Mutating a minibinder against a cobalt-precorrin methyltransferase

The target was cobalt-precorrin-5B (C(1))-methyltransferase from Falsochrobactrum.

Target sequence: MNDETLPENKTSTETPEEAIGTYATAAAKAALTALITGNFPDPVGIILPDGEVPYFQLAYEGLGEGYAMAGIIRHEDHMQDEPGDSEGTTIISTVFPAPPGSGIIFQAGEGVDETALDPLSRRLTMEICEHICAEYDLPADLVVTISIPQSEAPH

Starting binder sequence: MRRRRLRLRFKTPGEIVAYVLREYPDVELKAAVANVLARSFPRKMSFEEVADEIEEVVEEYERRR

In silico complex, binder last:
């Protein structure tokens, strides 16, 4: 879609990074909720600026003392005919506590650079995390790492 | 930590992560450990593989500082 429409049409803002950012936001919400409550919301829903409330099924959950992570698979019109195999892009958000006064720190993990998360997605993730922390009377001092790992080891 | 294999000391990745992050609270190591855990799911890594990769990450971190 994006390549064939770029040179001729209006200034569209649709990019893969924007779509991935929504998944990273949802995964971060799920991970933070689990870090606080011990339970992952699955599916996890987020309220987008346009008022839509998409829900995401978690493909991966990890929880321990001092971290939580959640993963969501983004399918690119690929049928899921072979469960457990590579079928799309895995977006993983990992949440760690941070020292008091840190605020929310974003880190680019494997497969992610600074341009992979647009400013809107970063702001939405921060607002959601601050809201959740406030609901539980906790300071919003966190490290959030966003990763897009490959399903196969590189050759 | 050199002779003590993480895969022999612990039963789950979460136990290993808790141990490592308590011993080494640096943000750089957090990111490296997070990357091992993140790729473990789509690559369907066994517990032993995850433990060994975290151990390698920690050993590399120790060599650099």
């Amino acid at each position: 879609m994006n390549d064939e429409t770029l040179p001729e049409n209006k200034t569209s803002t649709e990019t893969p990074e924007e779509a991935i950012g929504t998944y990273a936001t949802a995964a971060a919400k799920a991970a933070l909720t689990a870090l606080i409550t011990g339970n992952f919301p699955d599916p996890v829903g987020i309220i987008l600026p346009d008022g839509e409330v998409p829900y995401f099924q978690l493909a991966y959950e990890g929880l321990g003392e001092g971290y939580a992570m959640a993963g969501i698979i983004r399918h690119e019109d690929h049928m899921q005919d072979e469960p457990g195999d590579s079928e799309g892009t895995t977006i993983i958000s990992t949440v760690f506590p941070a020292p008091p006064g840190s605020g929310i720190i974003f880190q680019a993990g494997e497969g992610v650079d600074e341009t992979a998360l647009d400013p809107l997605s970063r702001r939405l993730t921060m607002e959601i995390c601050e809201h959740i922390c406030a609901e539980y009377d906790l300071p919003a001092d966190l490290v959030v790492t966003i990763s897009i790992p490959q399903s196969e080891a590189p050759h | 930590m050199r002779r003590r294999r993480l895969r022999l000391r612990f039963k789950t990745p979460g136990e290993i992560v808790a141990y490592v992050l308590r011993e080494y609270p640096d943000v750089e190591l957090k990111a490296a450990v997070a990357n091992v855990l993140a790729r473990s799911f789509p690559r369907k890594m066994s517990f032993e593989e995850v433990a060994d990769e975290i151990e390698e990450v920690v050993e590399e971190y120790e060599r650099r500082r």

All structures and binding changes described here were predicted by computation, not observed in an experiment.

The first variant, K30N/N35R/L37F, was predicted to bind far more weakly than the starting design. All three mutations lay in the binder's second helix. There K30 had rested against target F96, L37 had met target Y67 and M69, and N35 had hydrogen-bonded to target S147 and the backbone of E110. The variant could not be placed reliably on the target, so its contacts were unknown, and no single mutation could be blamed. The starting design remained the current lead.

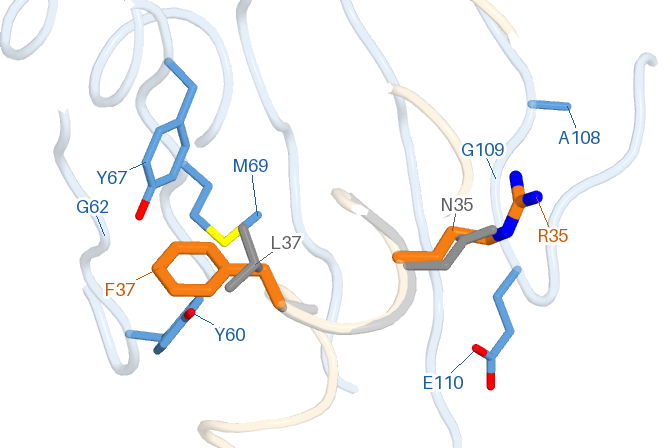
N35R and L37F overlaid on the earlier pose near target Y67, M69, G109 and E110, with old side chains gray, new ones orange and target residues blue. Here and below, any dashes link polar atoms that lie close in one sampled model; the text follows the consensus of the predictions, so the two can differ.

With A34G, the complex was predicted to form less readily. The methyl group of binder A34, in the second helix, had nestled against T94, F96 and T145 on the target's strands, whereas glycine only grazed the first two. Binder R43 also lost a hydrogen bond to the backbone of target Q150, although new contacts appeared elsewhere. Removing the methyl probably left a gap, and glycine also tends to destabilize helices. Alanine was kept.

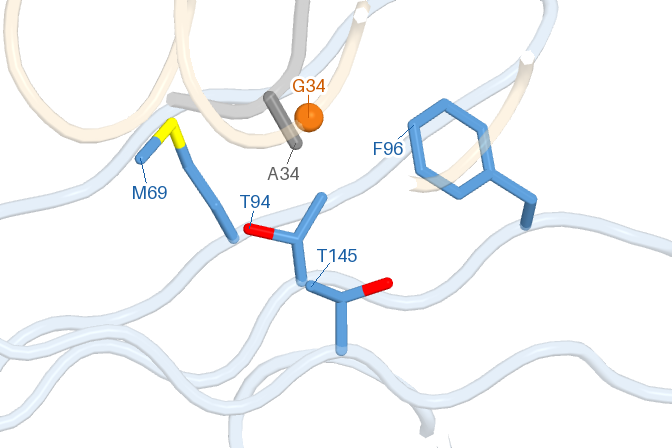
A34G beside target T94, F96 and T145.

A38R left the design a weaker binder in the prediction. Binder A38, one helical turn beyond A34, had lain against target I92. No dependable arrangement emerged for the variant, but a long, charged side chain was plausibly hard to fit where a methyl group had met a hydrophobic strand residue. The mutation was dropped.

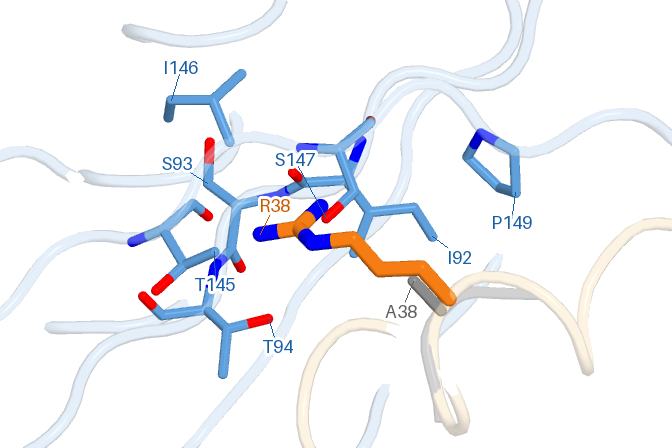
A38R overlaid on the earlier pose near target I92, S147 and P149.

The next mutation was A34N, and the computed outcome was a decline in binding. The variant's position on the target was uncertain, so any explanation rested on alanine's contacts with target T94, F96 and T145. Asparagine was probably too large and polar for that space. Together with the glycine result, this suggested a site closely fitted to a methyl group, and the current lead stood.

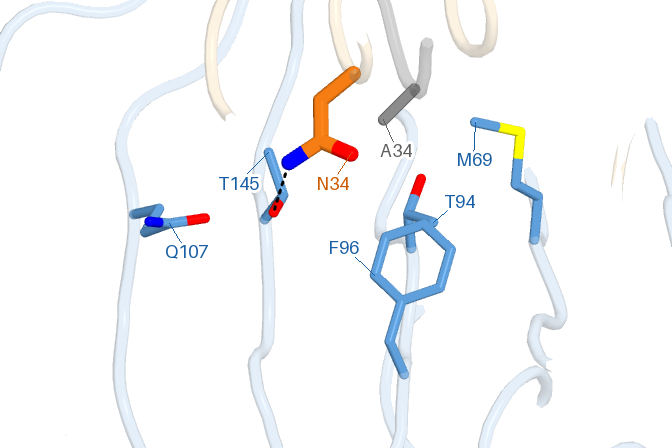
A34N among target T94, F96, Q107 and T145.

Predicted binding was impaired in the P42L variant. Binder P42, late in the second helix, had touched P149 and S151 in a target loop. Leucine kept both contacts and reached target T90, while binder R39 settled against target E110. These added contacts did not explain the decline, and leucine was not retained.

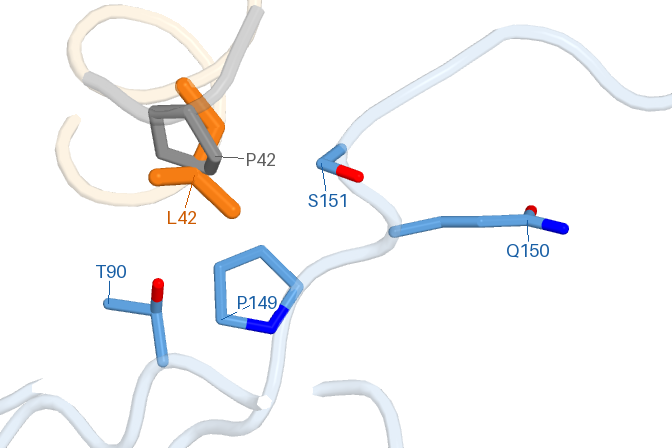
P42L beside target T90, P149 and S151.

With F41V, the modelled complex formed about as readily as before. Binder F41, in the second helix, had leaned on target Y60, and valine touched both Y60 and M69. Binder V17 gained contact with target F96, but binder L37 lost target M69, and binder R43 lost its salt bridge to target E110. The gains and losses may have balanced, and an aromatic ring seemed dispensable here. The current lead kept F41.

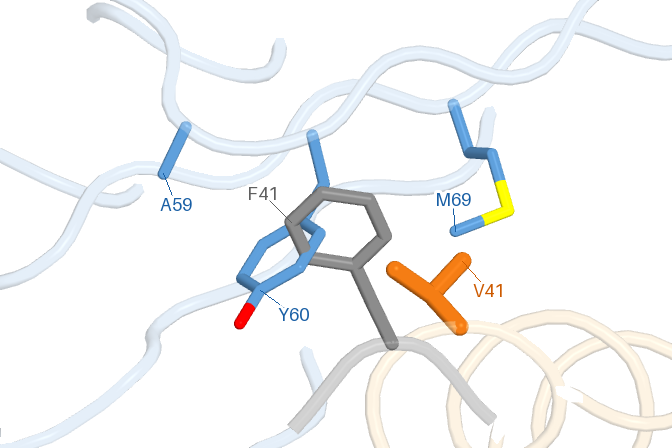
F41V beside target A59, Y60 and M69.

P42V made the design a stronger predicted binder. Valine preserved proline's contacts with target P149 and S151 and added T90, while binder A38 gained contact with target P149 and binder R39 with target E110. Leucine had reached the same three target residues, so neither touching T90 nor removing a helix-straining proline was a sufficient explanation. The more compact valine may have let the neighboring helix turn sit better. This variant became the current lead.

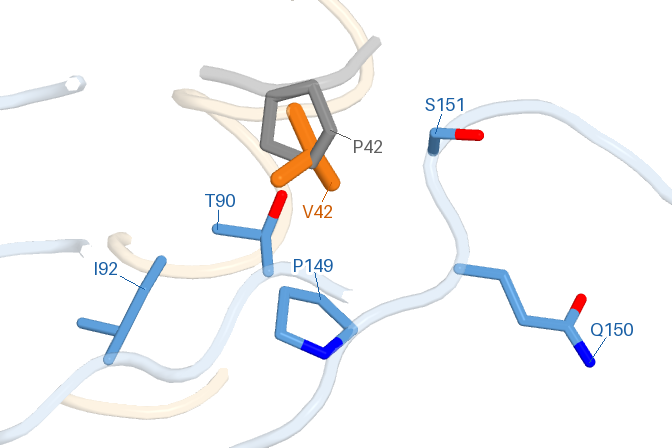
P42V among target T90, I92, P149 and S151.

N35Q was then introduced, and the result was a large decline in predicted binding. Glutamine still lay against target G109 and E110, but it made neither of asparagine's hydrogen bonds, to target S147 and the E110 backbone. Both side chains end in an amide, so the extra methylene probably carried that group out of position. A new hydrogen bond from binder K30 to the backbone of target P97 did not compensate, and N35 stayed.

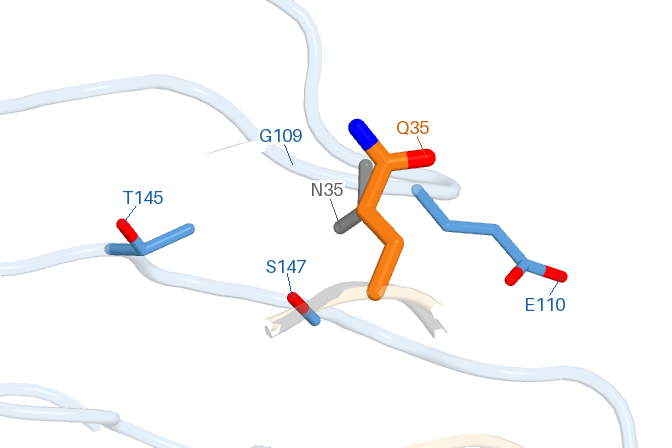
N35Q beside target G109, E110 and S147.

In computed binding, the N35Y/A38R/R43S variant was severely impaired. It replaced the hydrogen-bonding amide of binder N35, put arginine where binder A38 had fitted against target I92 and P149, and removed the side chain through which binder R43 had held target E110 and Q150. No trustworthy complex was obtained. A38R had already been unfavorable alone, but its share of this loss could not be separated from the others. None was carried forward.

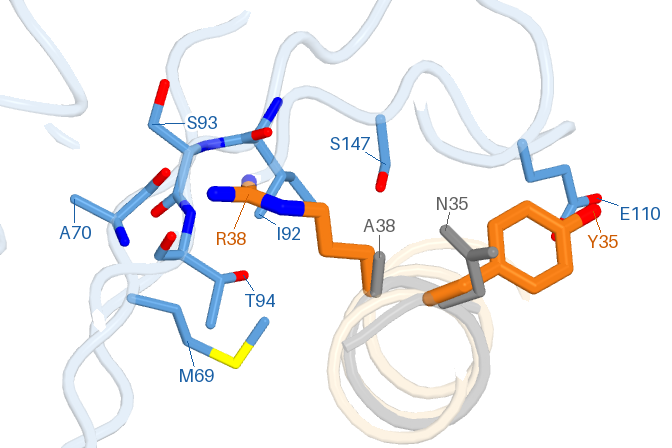
A38R and N35Y overlaid on the earlier pose near target I92, T94, E110 and S147.

With A31R, the complex was expected to form far more readily. Binder A31, in the second helix, had simply touched target Q107. Arginine maintained that contact, hydrogen-bonded to the backbone of target A108 and formed a salt bridge with target E114. Elsewhere, binder K30 bonded to the backbone of target P97 and binder R43 met target S151, while binder V27 lost contact with target I105 and V143. Unlike position 38, this site apparently offered arginine both room and polar partners. The variant, carrying A31R/P42V, became the current lead.

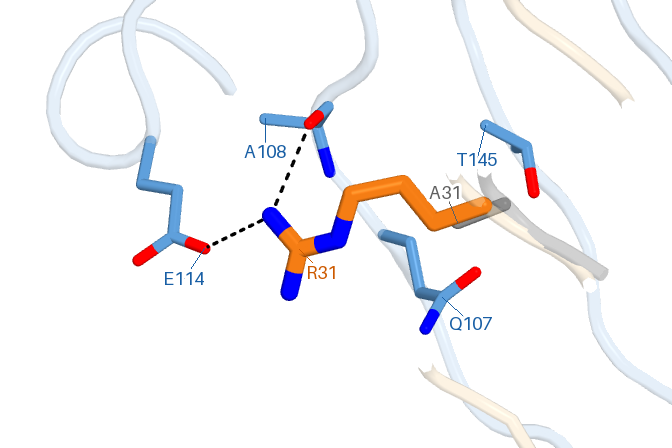
A31R beside target Q107, A108 and E114.

K30R/A34L/A38L produced a much weaker binder by prediction. In the current lead, K30 had engaged target F96 and P97, while A34 and A38 faced the surface around target T94 and I92. The variant had no well-defined placement. Two leucines may have propped the helix away from the strands, in keeping with the earlier enlargements at these positions, although K30R could also have contributed. The variant was set aside.

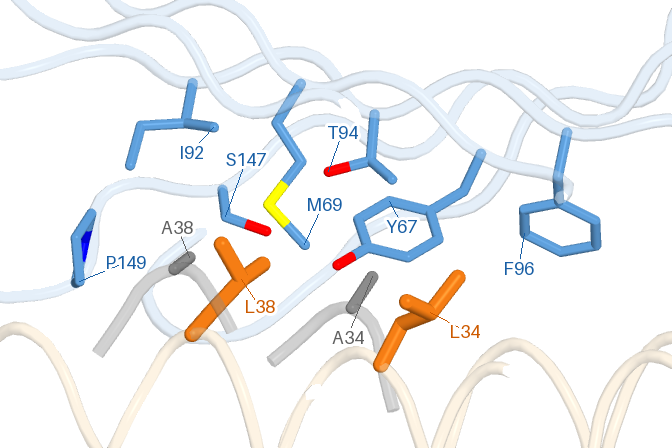
A34L and A38L near target I92, T94, F96 and P149.

The next variant combined A34V/R39K/R43M, and modelled binding fell sharply. Valine retained alanine's contacts with target T94, F96 and T145. Lysine at binder position 39, despite its positive charge, lost the salt bridge to target E110 and merely brushed P149. Methionine at position 43 lost both the bridge to target E110 and the hydrogen bond to the Q150 backbone. Losing these polar links was a plausible cause, but contacts also shifted along both helices, and valine's bulk could not be excluded. The current lead was unchanged.

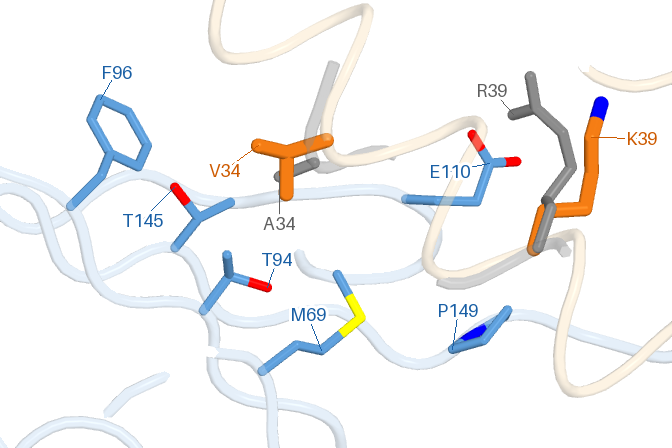
A34V and R39K near target T94, F96, E110 and P149.

The K30Q variant was greatly impaired in predicted binding. Lysine had lain against target F96 and donated a hydrogen bond to the P97 backbone, whereas glutamine made only glancing contact with target F96, Q107 and V143. Binder E15 also came close to the like-charged target E65. Glutamine's shorter hydrocarbon stretch probably covered the aromatic ring poorly, and the mutation was discarded.

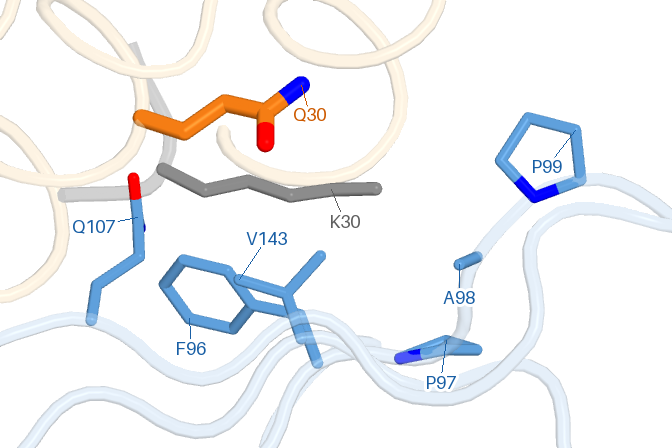
K30Q beside target F96, P97, Q107 and V143.

With K30M/A32G/V33I, the complex was computed to form more readily. Methionine gave up lysine's hydrogen bond to target P97 but contacted both F96 and V143. Farther along the second helix, binder I33 reached target F96, where V33 had made no lasting contact, and position 32 had no stable target partner before or after. Fuller hydrophobic coverage of F96 was a reasonable inference, consistent with the glutamine result, but no mutation was tested alone. All three entered the current lead.

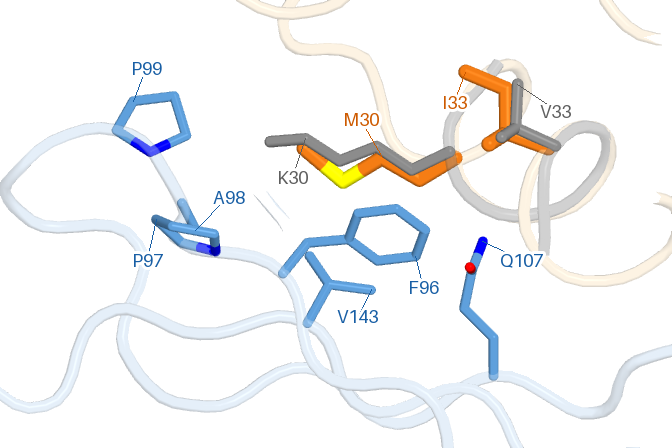
K30M and V33I near target F96, P97 and V143.

V27T left the design about an equally good binder in the model. Binder V27, near the start of the second helix, had touched target I105 and used its backbone to hydrogen-bond to target Q107. The similarly shaped but more polar threonine lost the first interaction and kept the second, suggesting that the I105 contact contributed little. The current lead retained valine.

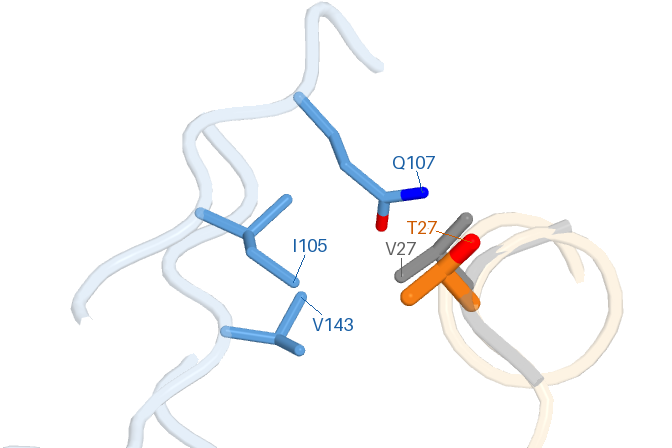
V27T beside target I105, Q107 and V143.

G14H/N35S/R43I was introduced next, and the predicted outcome was a decline. In the binder's first helix, histidine settled against target G64 and Y67, which glycine had only skimmed. Serine at position 35 kept the hydrogen bond to the target E110 backbone but lost contact with G109. Isoleucine at position 43 touched target E152, replacing arginine's hydrogen bond to Q150 and its contacts with S151 and A153. The losses along these target loops may have outweighed any gain from histidine, though the effects were not separable. The variant was not adopted.

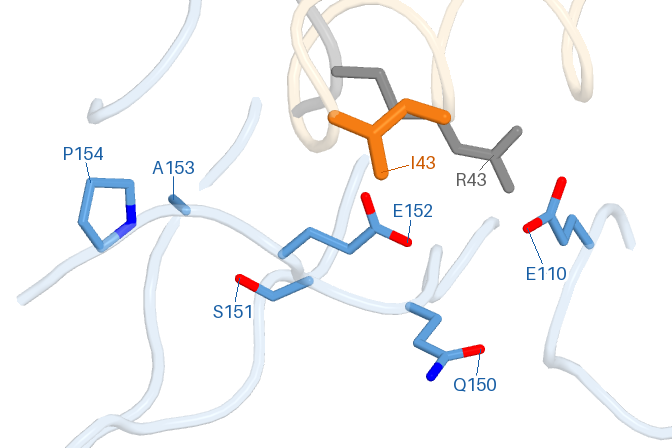
R43I near target Q150, S151, E152 and A153.

The best design overall therefore carried K30M/A31R/A32G/V33I/P42V and was predicted to bind far better than the starting design.

Final binder sequence: MRRRRLRLRFKTPGEIVAYVLREYPDVELMRGIANVLARSFVRKMSFEEVADEIEEVVEEYERRR

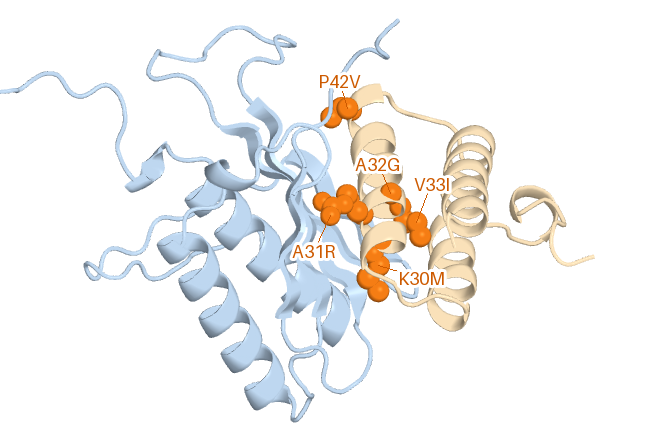
The whole final complex, with the target pale blue, the binder pale orange and side chains that differ from the start shown as orange spheres.

For this target, the predictions favored a helix lying closely across the strands, with small side chains at its center and hydrophobic ones around them. Alanine was preferred at binder positions 34 and 38. Binder L21, M30 and I33 covered target F96, although the last two were only introduced together with A32G, and binder V17, L37 and F41 met the patch formed by target Y60, Y67 and M69. Valine suited position 42 better than proline or leucine, while positions 27 and 41 tolerated threonine and valine, respectively.

Around this center, the predictions favored polar side chains of suitable reach. Arginine at binder position 31 gave the one large gain from a single mutation, and it still engaged target Q107 and the A108 backbone in the final complex, although its salt bridge to E114 was no longer evident. Asparagine at position 35 bonded to the target E110 backbone, and arginines at 39 and 43, replaced only in combinations, held target E110 and Q150. The changes to avoid were glycine at 34, larger side chains at 34 or 38, glutamine at 30 or 35, and combinations that stripped away those two arginines.